Side-chain swaps in a nanobody against a TonB-dependent receptor

The target, a TonB-dependent receptor sequence from a Flavobacteriaceae bacterium: MKISTKTRMIIATCLILTASISYSQQLITGNILDDSGKQIAFASVIEPETSFGTTTNKKGEFTLNIKKLPTKVTISSLNHIQKTIVVNSTENITVILQNRKKKKSSKE

The starting nanobody: DVQLVESGGGLVQPGGSLRLSCAASESIVRLYNMAWYRQGPGEQRELVAVISIDGEAQYADSVKGRFTISRDNAKNMVYLLMSNLRPEDTAVYYCNRGGIGPWGQGTQVTVSS

In silico complex, binder last:
Amino acid sequence: MKISTKTRMIIATCLILTASISYSQQLITGNILDDSGKQIAFASVIEPETSFGTTTNKKGEFTLNIKKLPTKVTISSLNHIQKTIVVNSTENITVILQNRKKKKSSKE
Amino acid sequence: DVQLVESGGGLVQPGGSLRLSCAASESIVRLYNMAWYRQGPGEQRELVAVISIDGEAQYADSVKGRFTISRDNAKNMVYLLMSNLRPEDTAVYYCNRGGIGPWGQGTQVTVSS
């Protein structure tokens, strides 16, 4: 069977285009807990490279659209130390934030 | 593009009060949890207060009882009422959609005798 050079180039181009479509976006789900295991509502979940992100709901849950894995995600919340993690898969993730130590300043 | 314009900062004595305002360029306040952040000299930007879409407010321990966050969805505004101000409250204050870009220029609050 004879296949012309143009036909081979067209087939290769179509395969590249199809592969590009297949990697267009992925959903990452997870929940955010404090160091006592309680869910953290309204925490920020931001992909630093794009500045896109979401916040957690009242149950501490989030869903984030990202284009490509692996990626970094920064999680922050009131009275907690922020954390940046590397997300390698679409598996549901649980992130634990440490409580920020309260400051008692004599310089008020 | 969404633009956020903070205003209402100034120089105030310890124990004083200020009311900060945040105007959004588009009708987006009703769609997001909104927050106030601050950045002191040489410090990282820190979260100060959050108000949810439903109006639930939460505060950093350092400002609880002294600051009140509020929203006016009809006017597309967010506010921060600051009372009993202390020197450590000195910072540039920013409003934002929970860390999602873009950021405004902020408004300077200086608490000094």

The site spanned target strands bearing F42, S44, G53 and T55, and a loop bearing S77, L78 and N79. The binder's three variable loops, the CDRs, faced the strands, while its framework residues L47 and D61 met the target loop. Numbering is sequential along each chain, with no antibody scheme. All structures and binding effects here were computed, and none was measured. Each trial was built on and compared with the reference, the best design so far.

The first trial paired N33→P in CDR1 with I100→L in CDR3. N33 had hydrogen-bonded to target T55, and I100 had rested against target G53. The predicted result was a large loss in affinity. No reliable binding position emerged. Proline cannot donate a hydrogen bond and constrains the backbone, but the blame could not be assigned to either swap.

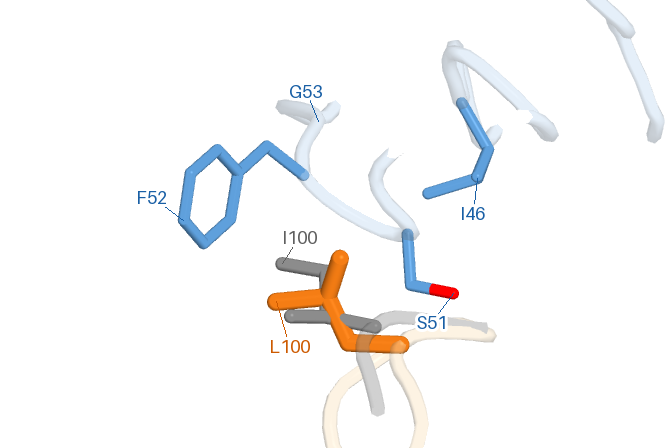
I100→L, overlaid on the earlier design's pose near target I46, S51, F52 and G53, with the old side chain gray, the new one orange and target residues blue. Dashes in these pictures mark polar contacts in a single prediction; some don't hold up in repeat predictions, and the text doesn't count them.

Next came D54→E in CDR2, where the aspartate had formed a salt bridge with target K58. Modelled affinity was about the same as the reference's. The longer glutamate only grazed K58, which suggested that the bridge had contributed little. D54 stayed.

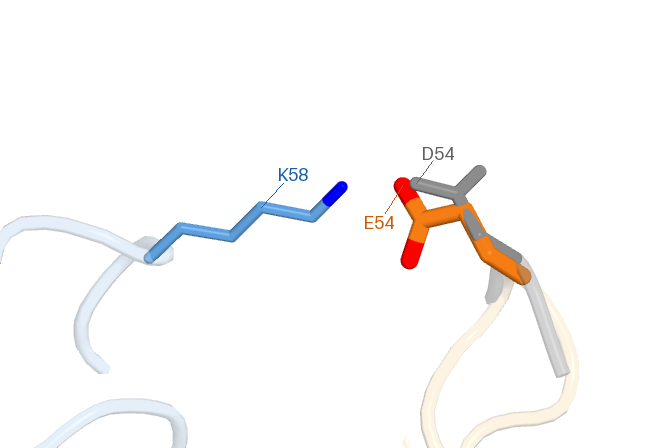
D54→E beside target K58.

V50→Y replaced a CDR2 valine that had packed against target L78. This variant was expected to bind less strongly. The tyrosine touched both L78 and F42, but the binder shifted, making some new contacts while losing N33's bond to T55 and the packing of S52 and I100. The ring was probably too bulky for the original fit.

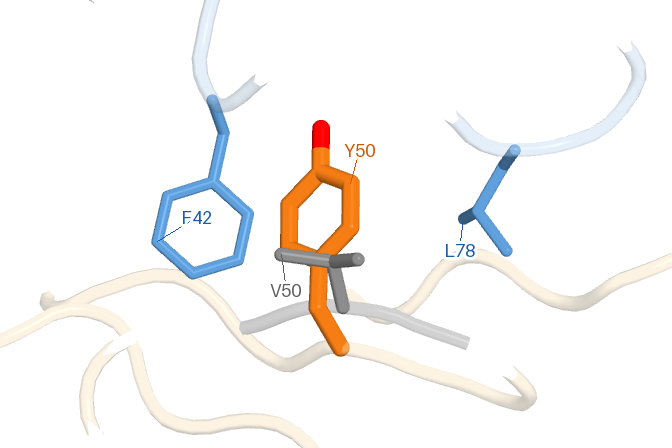
V50→Y with target F42 and L78.

Q58→Y changed a CDR2 glutamine that had lain against target F42. The computation gave weaker binding. The tyrosine still met F42, binder N33 joined it there, and binder E56 gained a salt bridge to target K58. These contacts did not explain the decline.

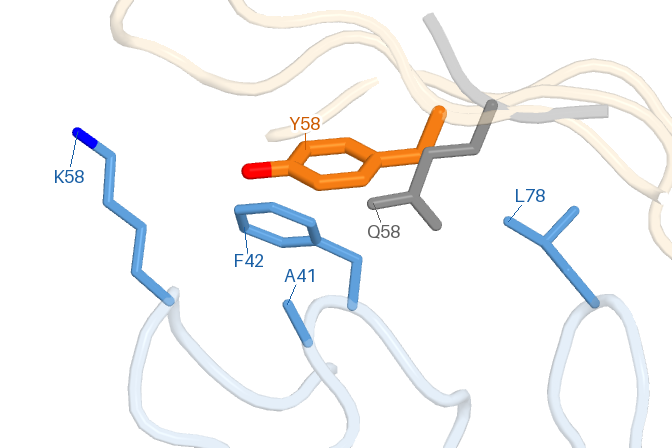
Q58→Y among target A41, F42, K58 and L78.

N33→Y put an aromatic ring in place of the asparagine bonded to target T55. The variant was predicted to fall far short of the reference. It had no dependable placement on the target, perhaps because the broad, rigid ring did not fit there.

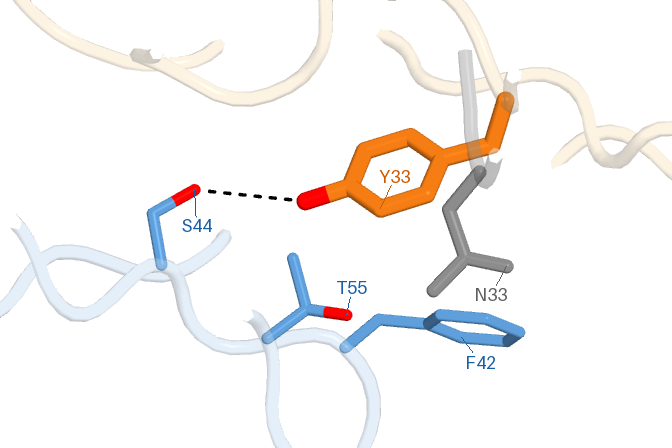
N33→Y near target F42, S44 and T55.

N33→M exchanged the same hydrogen-bonding partner of T55 for a flexible, nonpolar chain. My read was a probable gain in predicted affinity. Methionine packed against target F42 and T55. Unlike proline or tyrosine, it could presumably bend to fit between the ring and the threonine, repaying the lost bond. This design became the reference.

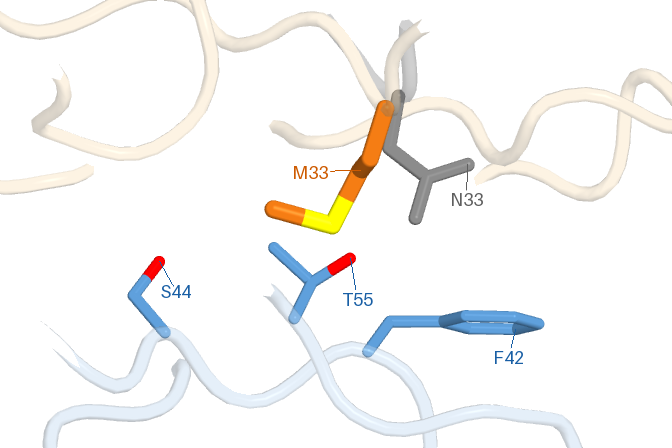
N33→M near target F42, S44 and T55.

S52→N enlarged a CDR2 serine that had sat against target F42. Modelled affinity was far lower than the reference's. The asparagine scarcely reached F42, and binder E56 lost its own contact with that ring. A larger polar group may have spoiled the loop's close approach.

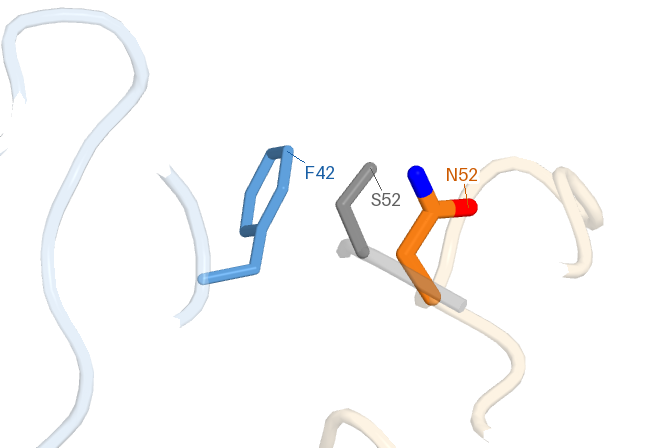
S52→N beside target F42.

The next trial combined Y59→A in CDR2 with G98→Y in CDR3. Both old residues had made backbone hydrogen bonds, Y59 to target N79 and G98 to target S44. This binder was expected to hold the target more strongly. Y98 kept the S44 bond, added one to the backbone of F42, and packed on A43, S44 and T55, while A59 merely brushed L78.

The binder also shifted. Its Y37 hydrogen-bonded to target S76, E46 met target R100 and I100 met target S51, while M33 and S52 lost their packing. Tyrosine plausibly filled space that glycine had left empty, although this trial could not separate the swaps. Both entered the reference.

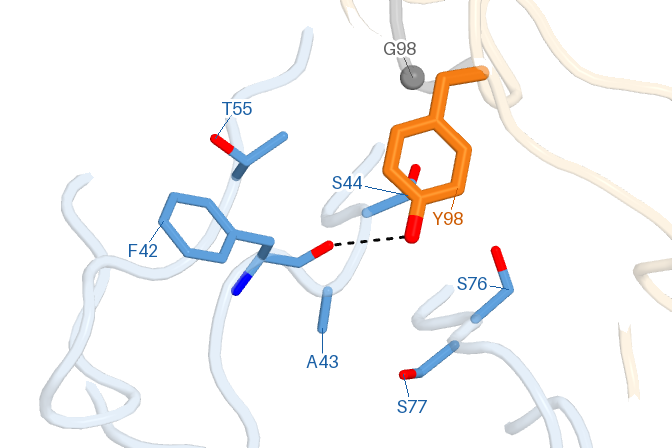
G98→Y among target F42, A43, S44, T55, S76 and S77.

A59→M and G101→L then enlarged two binder residues that had lightly touched target L78 and S51, respectively. Computed binding was much weaker. Neither new side chain made more than a glancing contact, and Y37's bond to S76 disappeared. The added bulk may have unsettled the fit without burying useful surface.

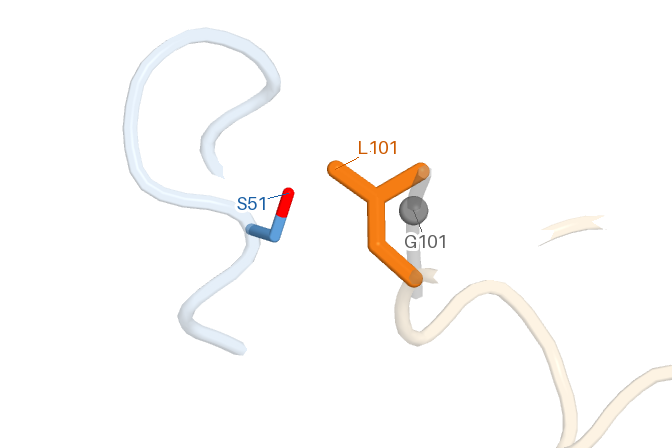
G101→L beside target S51.

P102→Y changed a CDR3 proline that had no consistent contact with the target. The variant underperformed the reference in the prediction. Y102 skimmed target S51 and G101 bonded to that residue's backbone, but Y98's bonding to S44 rearranged, and the Y37–S76 bond and I100's packing were lost. Proline may have helped by holding the loop's shape.

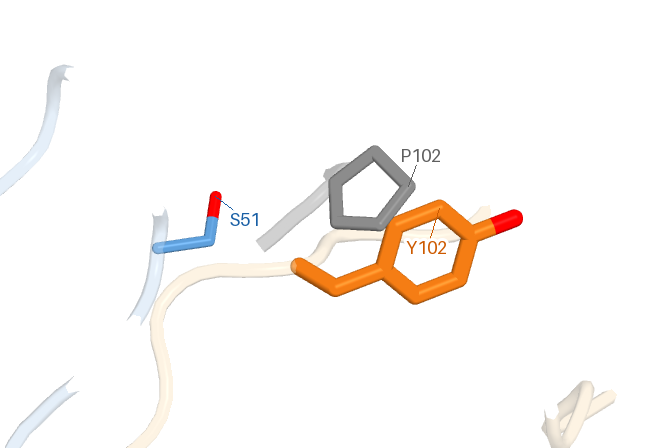
P102→Y beside target S51.

Y98→R was then tried together with P102→Y. Y98 had contacted target F42, A43, S44 and T55, whereas P102 had no steady partner. The prediction was a large loss in affinity. R98 bonded to the backbone of F42 and S76 and packed on S44, but no longer covered A43 or T55. Y102 packed on S51, and the Y37–S76 bond went. Since P102→Y alone had cost less, arginine probably added to the damage.

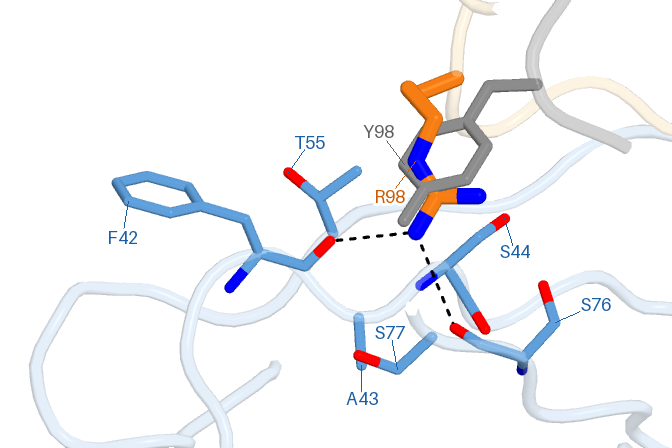
Y98→R among target F42, A43, S44, T55, S76 and S77.

Y98→W came with G101→N, replacing the tyrosine spread over target F42, A43, S44 and T55 and the glycine grazing S51. Modelled affinity lay far below the reference's. Tryptophan retained S44 and T55 but lost A43 and the F42 bond, N101 just reached target P48 and S51, and Y37 let go of S76. The missing tyrosine hydroxyl could have mattered, as could the loss of glycine's flexibility.

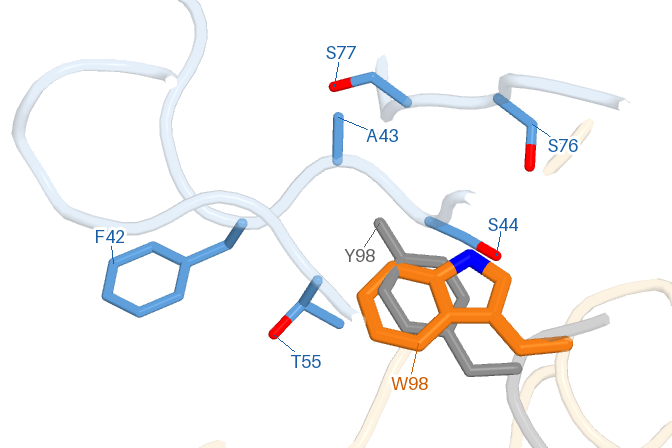
Y98→W among target F42, A43, S44, T55, S76 and S77.

I100→M altered the CDR3 isoleucine that now rested on target S51. This binder was expected to bind more strongly. Methionine packed against target F52, and neighboring G101 gained a backbone-to-backbone hydrogen bond with S51. The unbranched chain probably reached the aromatic residue while letting the loop lie closer to the target strand. M100 joined the reference.

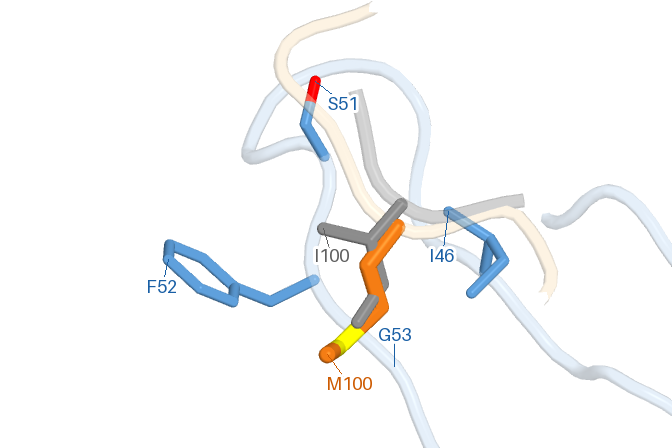
I100→M near target I46, S51, F52 and G53.

Y98→R was next made alone, removing the ring that covered target A43, S44 and T55 and bonded to F42. Computed binding was far weaker. No trustworthy arrangement of the complex was found. A flexible, charged chain seemed a poor substitute for a flat ring on this uncharged patch.

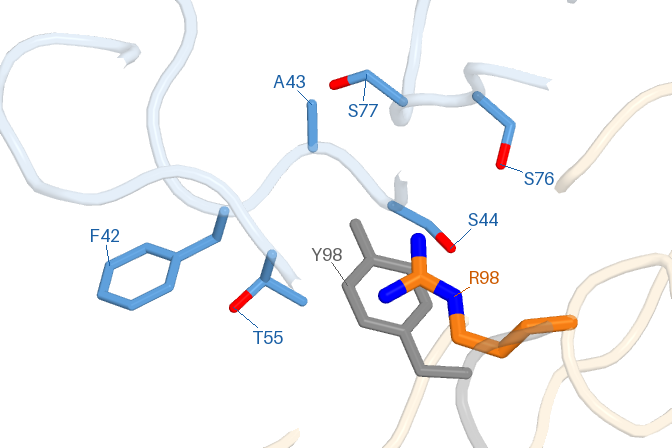
Y98→R near target F42, A43, S44, T55, S76 and S77.

G99→S added a side chain to a CDR3 glycine that had only brushed target S44 and I46. The variant was predicted to trail the reference by a wide margin. Serine made hydrogen bonds with S44, G53 and T54, yet Y98 lost its backbone bond to S44 and Y37 its bond to S76. The new bonds apparently came at the expense of a more favorable loop arrangement.

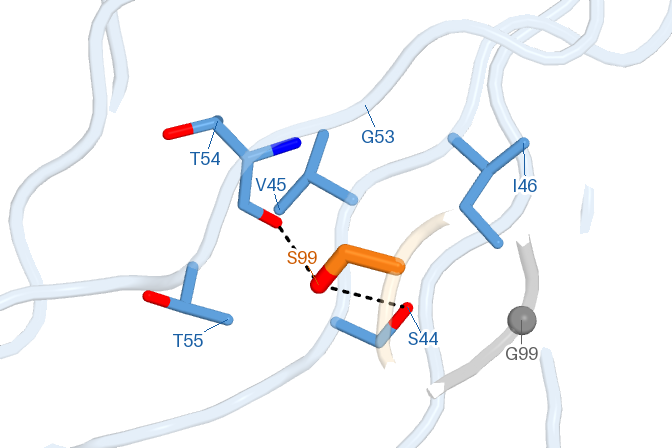
G99→S among target S44, V45, I46, G53, T54 and T55.

Y98→S kept a hydroxyl but removed the ring lying over target A43, S44 and T55. My read was a probable loss in predicted affinity. Serine held only the backbone bond to S44. The binder shifted, restoring M33's packing but losing the Y37–S76 and E46–R100 contacts. Serine was likely too short either to cover the strand or to reach the backbone of F42.

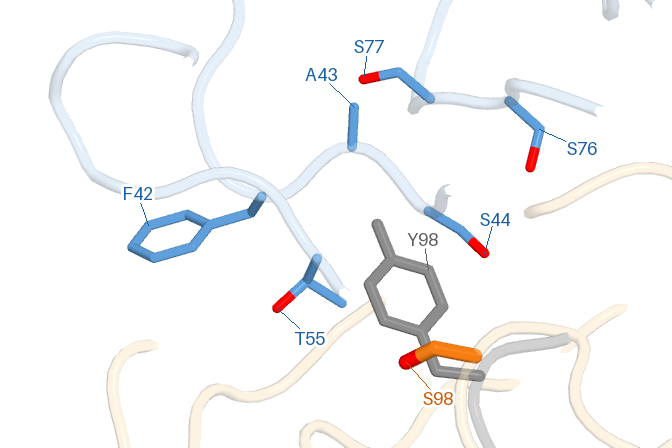
Y98→S near target F42, A43, S44, T55, S76 and S77.

Y98→N and G101→H together replaced that same tyrosine and the glycine now backbone-bonded to target S51. Modelled affinity was much lower than the reference's. N98 kept contact with S44 and bonded to the backbone of T54, while H101 packed on S51 without the backbone bond. The binder shifted and again lost the Y37–S76 and E46–R100 contacts. Either swap could have been responsible.

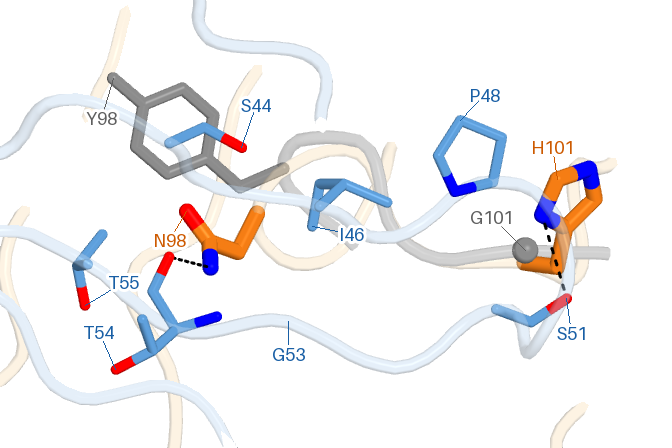
Y98→N and G101→H among target S44, I46, P48, S51, G53, T54 and T55.

A59→Y accompanied Y98→N in another trial. A59 had grazed target L78, and Y98 had spanned F42, A43, S44 and T55. This binder was expected to bind far less strongly. The restored Y59 touched L78 and N79 only lightly, without its original hydrogen bond. N98 bonded to S44 and T55 but left F42 and A43, and binder V50 came off L78. Polar bonds apparently could not replace the ring, though A59→Y may have shared the blame.

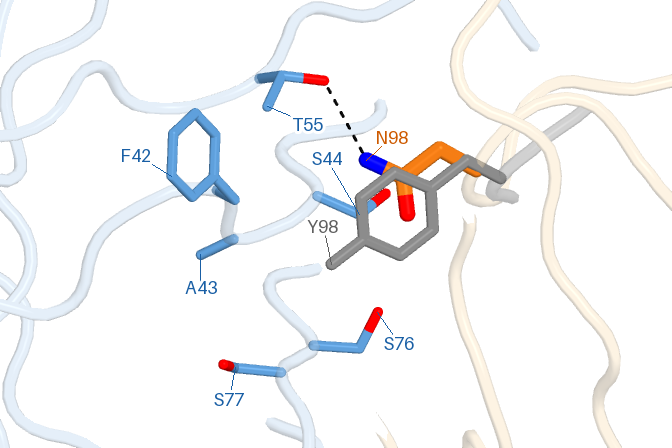
Y98→N among target F42, A43, S44, T55, S76 and S77.

V50→L lengthened the valine packed against target L78. Computed binding was essentially unaltered. Leucine made only slight contact with L78, suggesting that this position tolerated modest growth but gained nothing from it. V50 stayed.

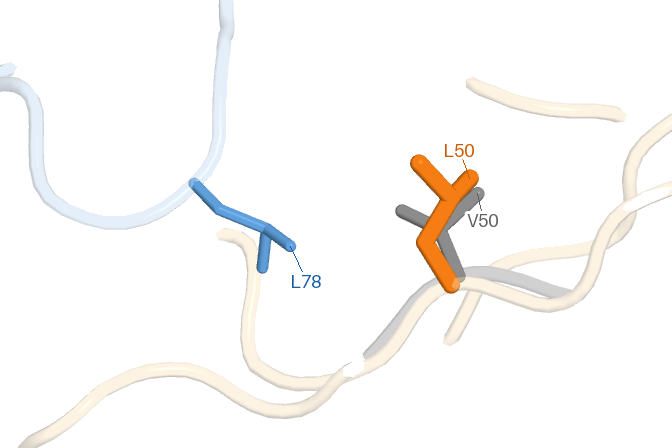
V50→L beside target L78.

The best design carried N33→M, Y59→A, G98→Y and I100→M. It was predicted to bind far better than the start, with a confidently modelled interface.

Its sequence: DVQLVESGGGLVQPGGSLRLSCAASESIVRLYMMAWYRQGPGEQRELVAVISIDGEAQAADSVKGRFTISRDNAKNMVYLLMSNLRPEDTAVYYCNRYGMGPWGQGTQVTVSS

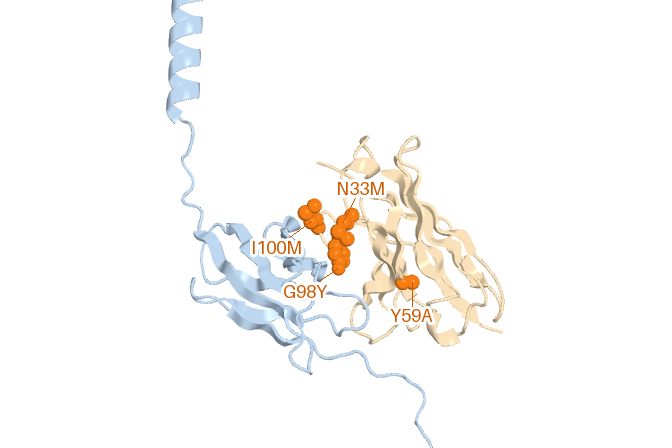
The whole final complex, with the target pale blue, the binder pale orange and side chains that differ from the start as orange spheres.

For this target, the predictions favored tyrosine at binder position 98, with its ring over target A43, S44 and T55 and a hydrogen bond to the backbone of F42. They favored flexible, nonpolar methionine at 100 against target F52, flanked by glycines, with G101 bonding to the backbone of S51. Methionine also helped at 33, although its packing did not persist. The rest of the interface rested on binder L47 and V50 as nonpolar partners for target L78, D61 hydrogen-bonding to N79, Y37 to S76, and acidic E46 pairing with R100.

The predictions disfavored every tested replacement of Y98, tyrosine at 33, 50, 58 or 102, and asparagine at 52. Variants with a side chain at 99 or 101 also fared poorly, though 101 was never changed alone. Extra contacts were a poor guide when they displaced existing ones, and loss of the Y37–S76 bond repeatedly accompanied weaker predicted binding.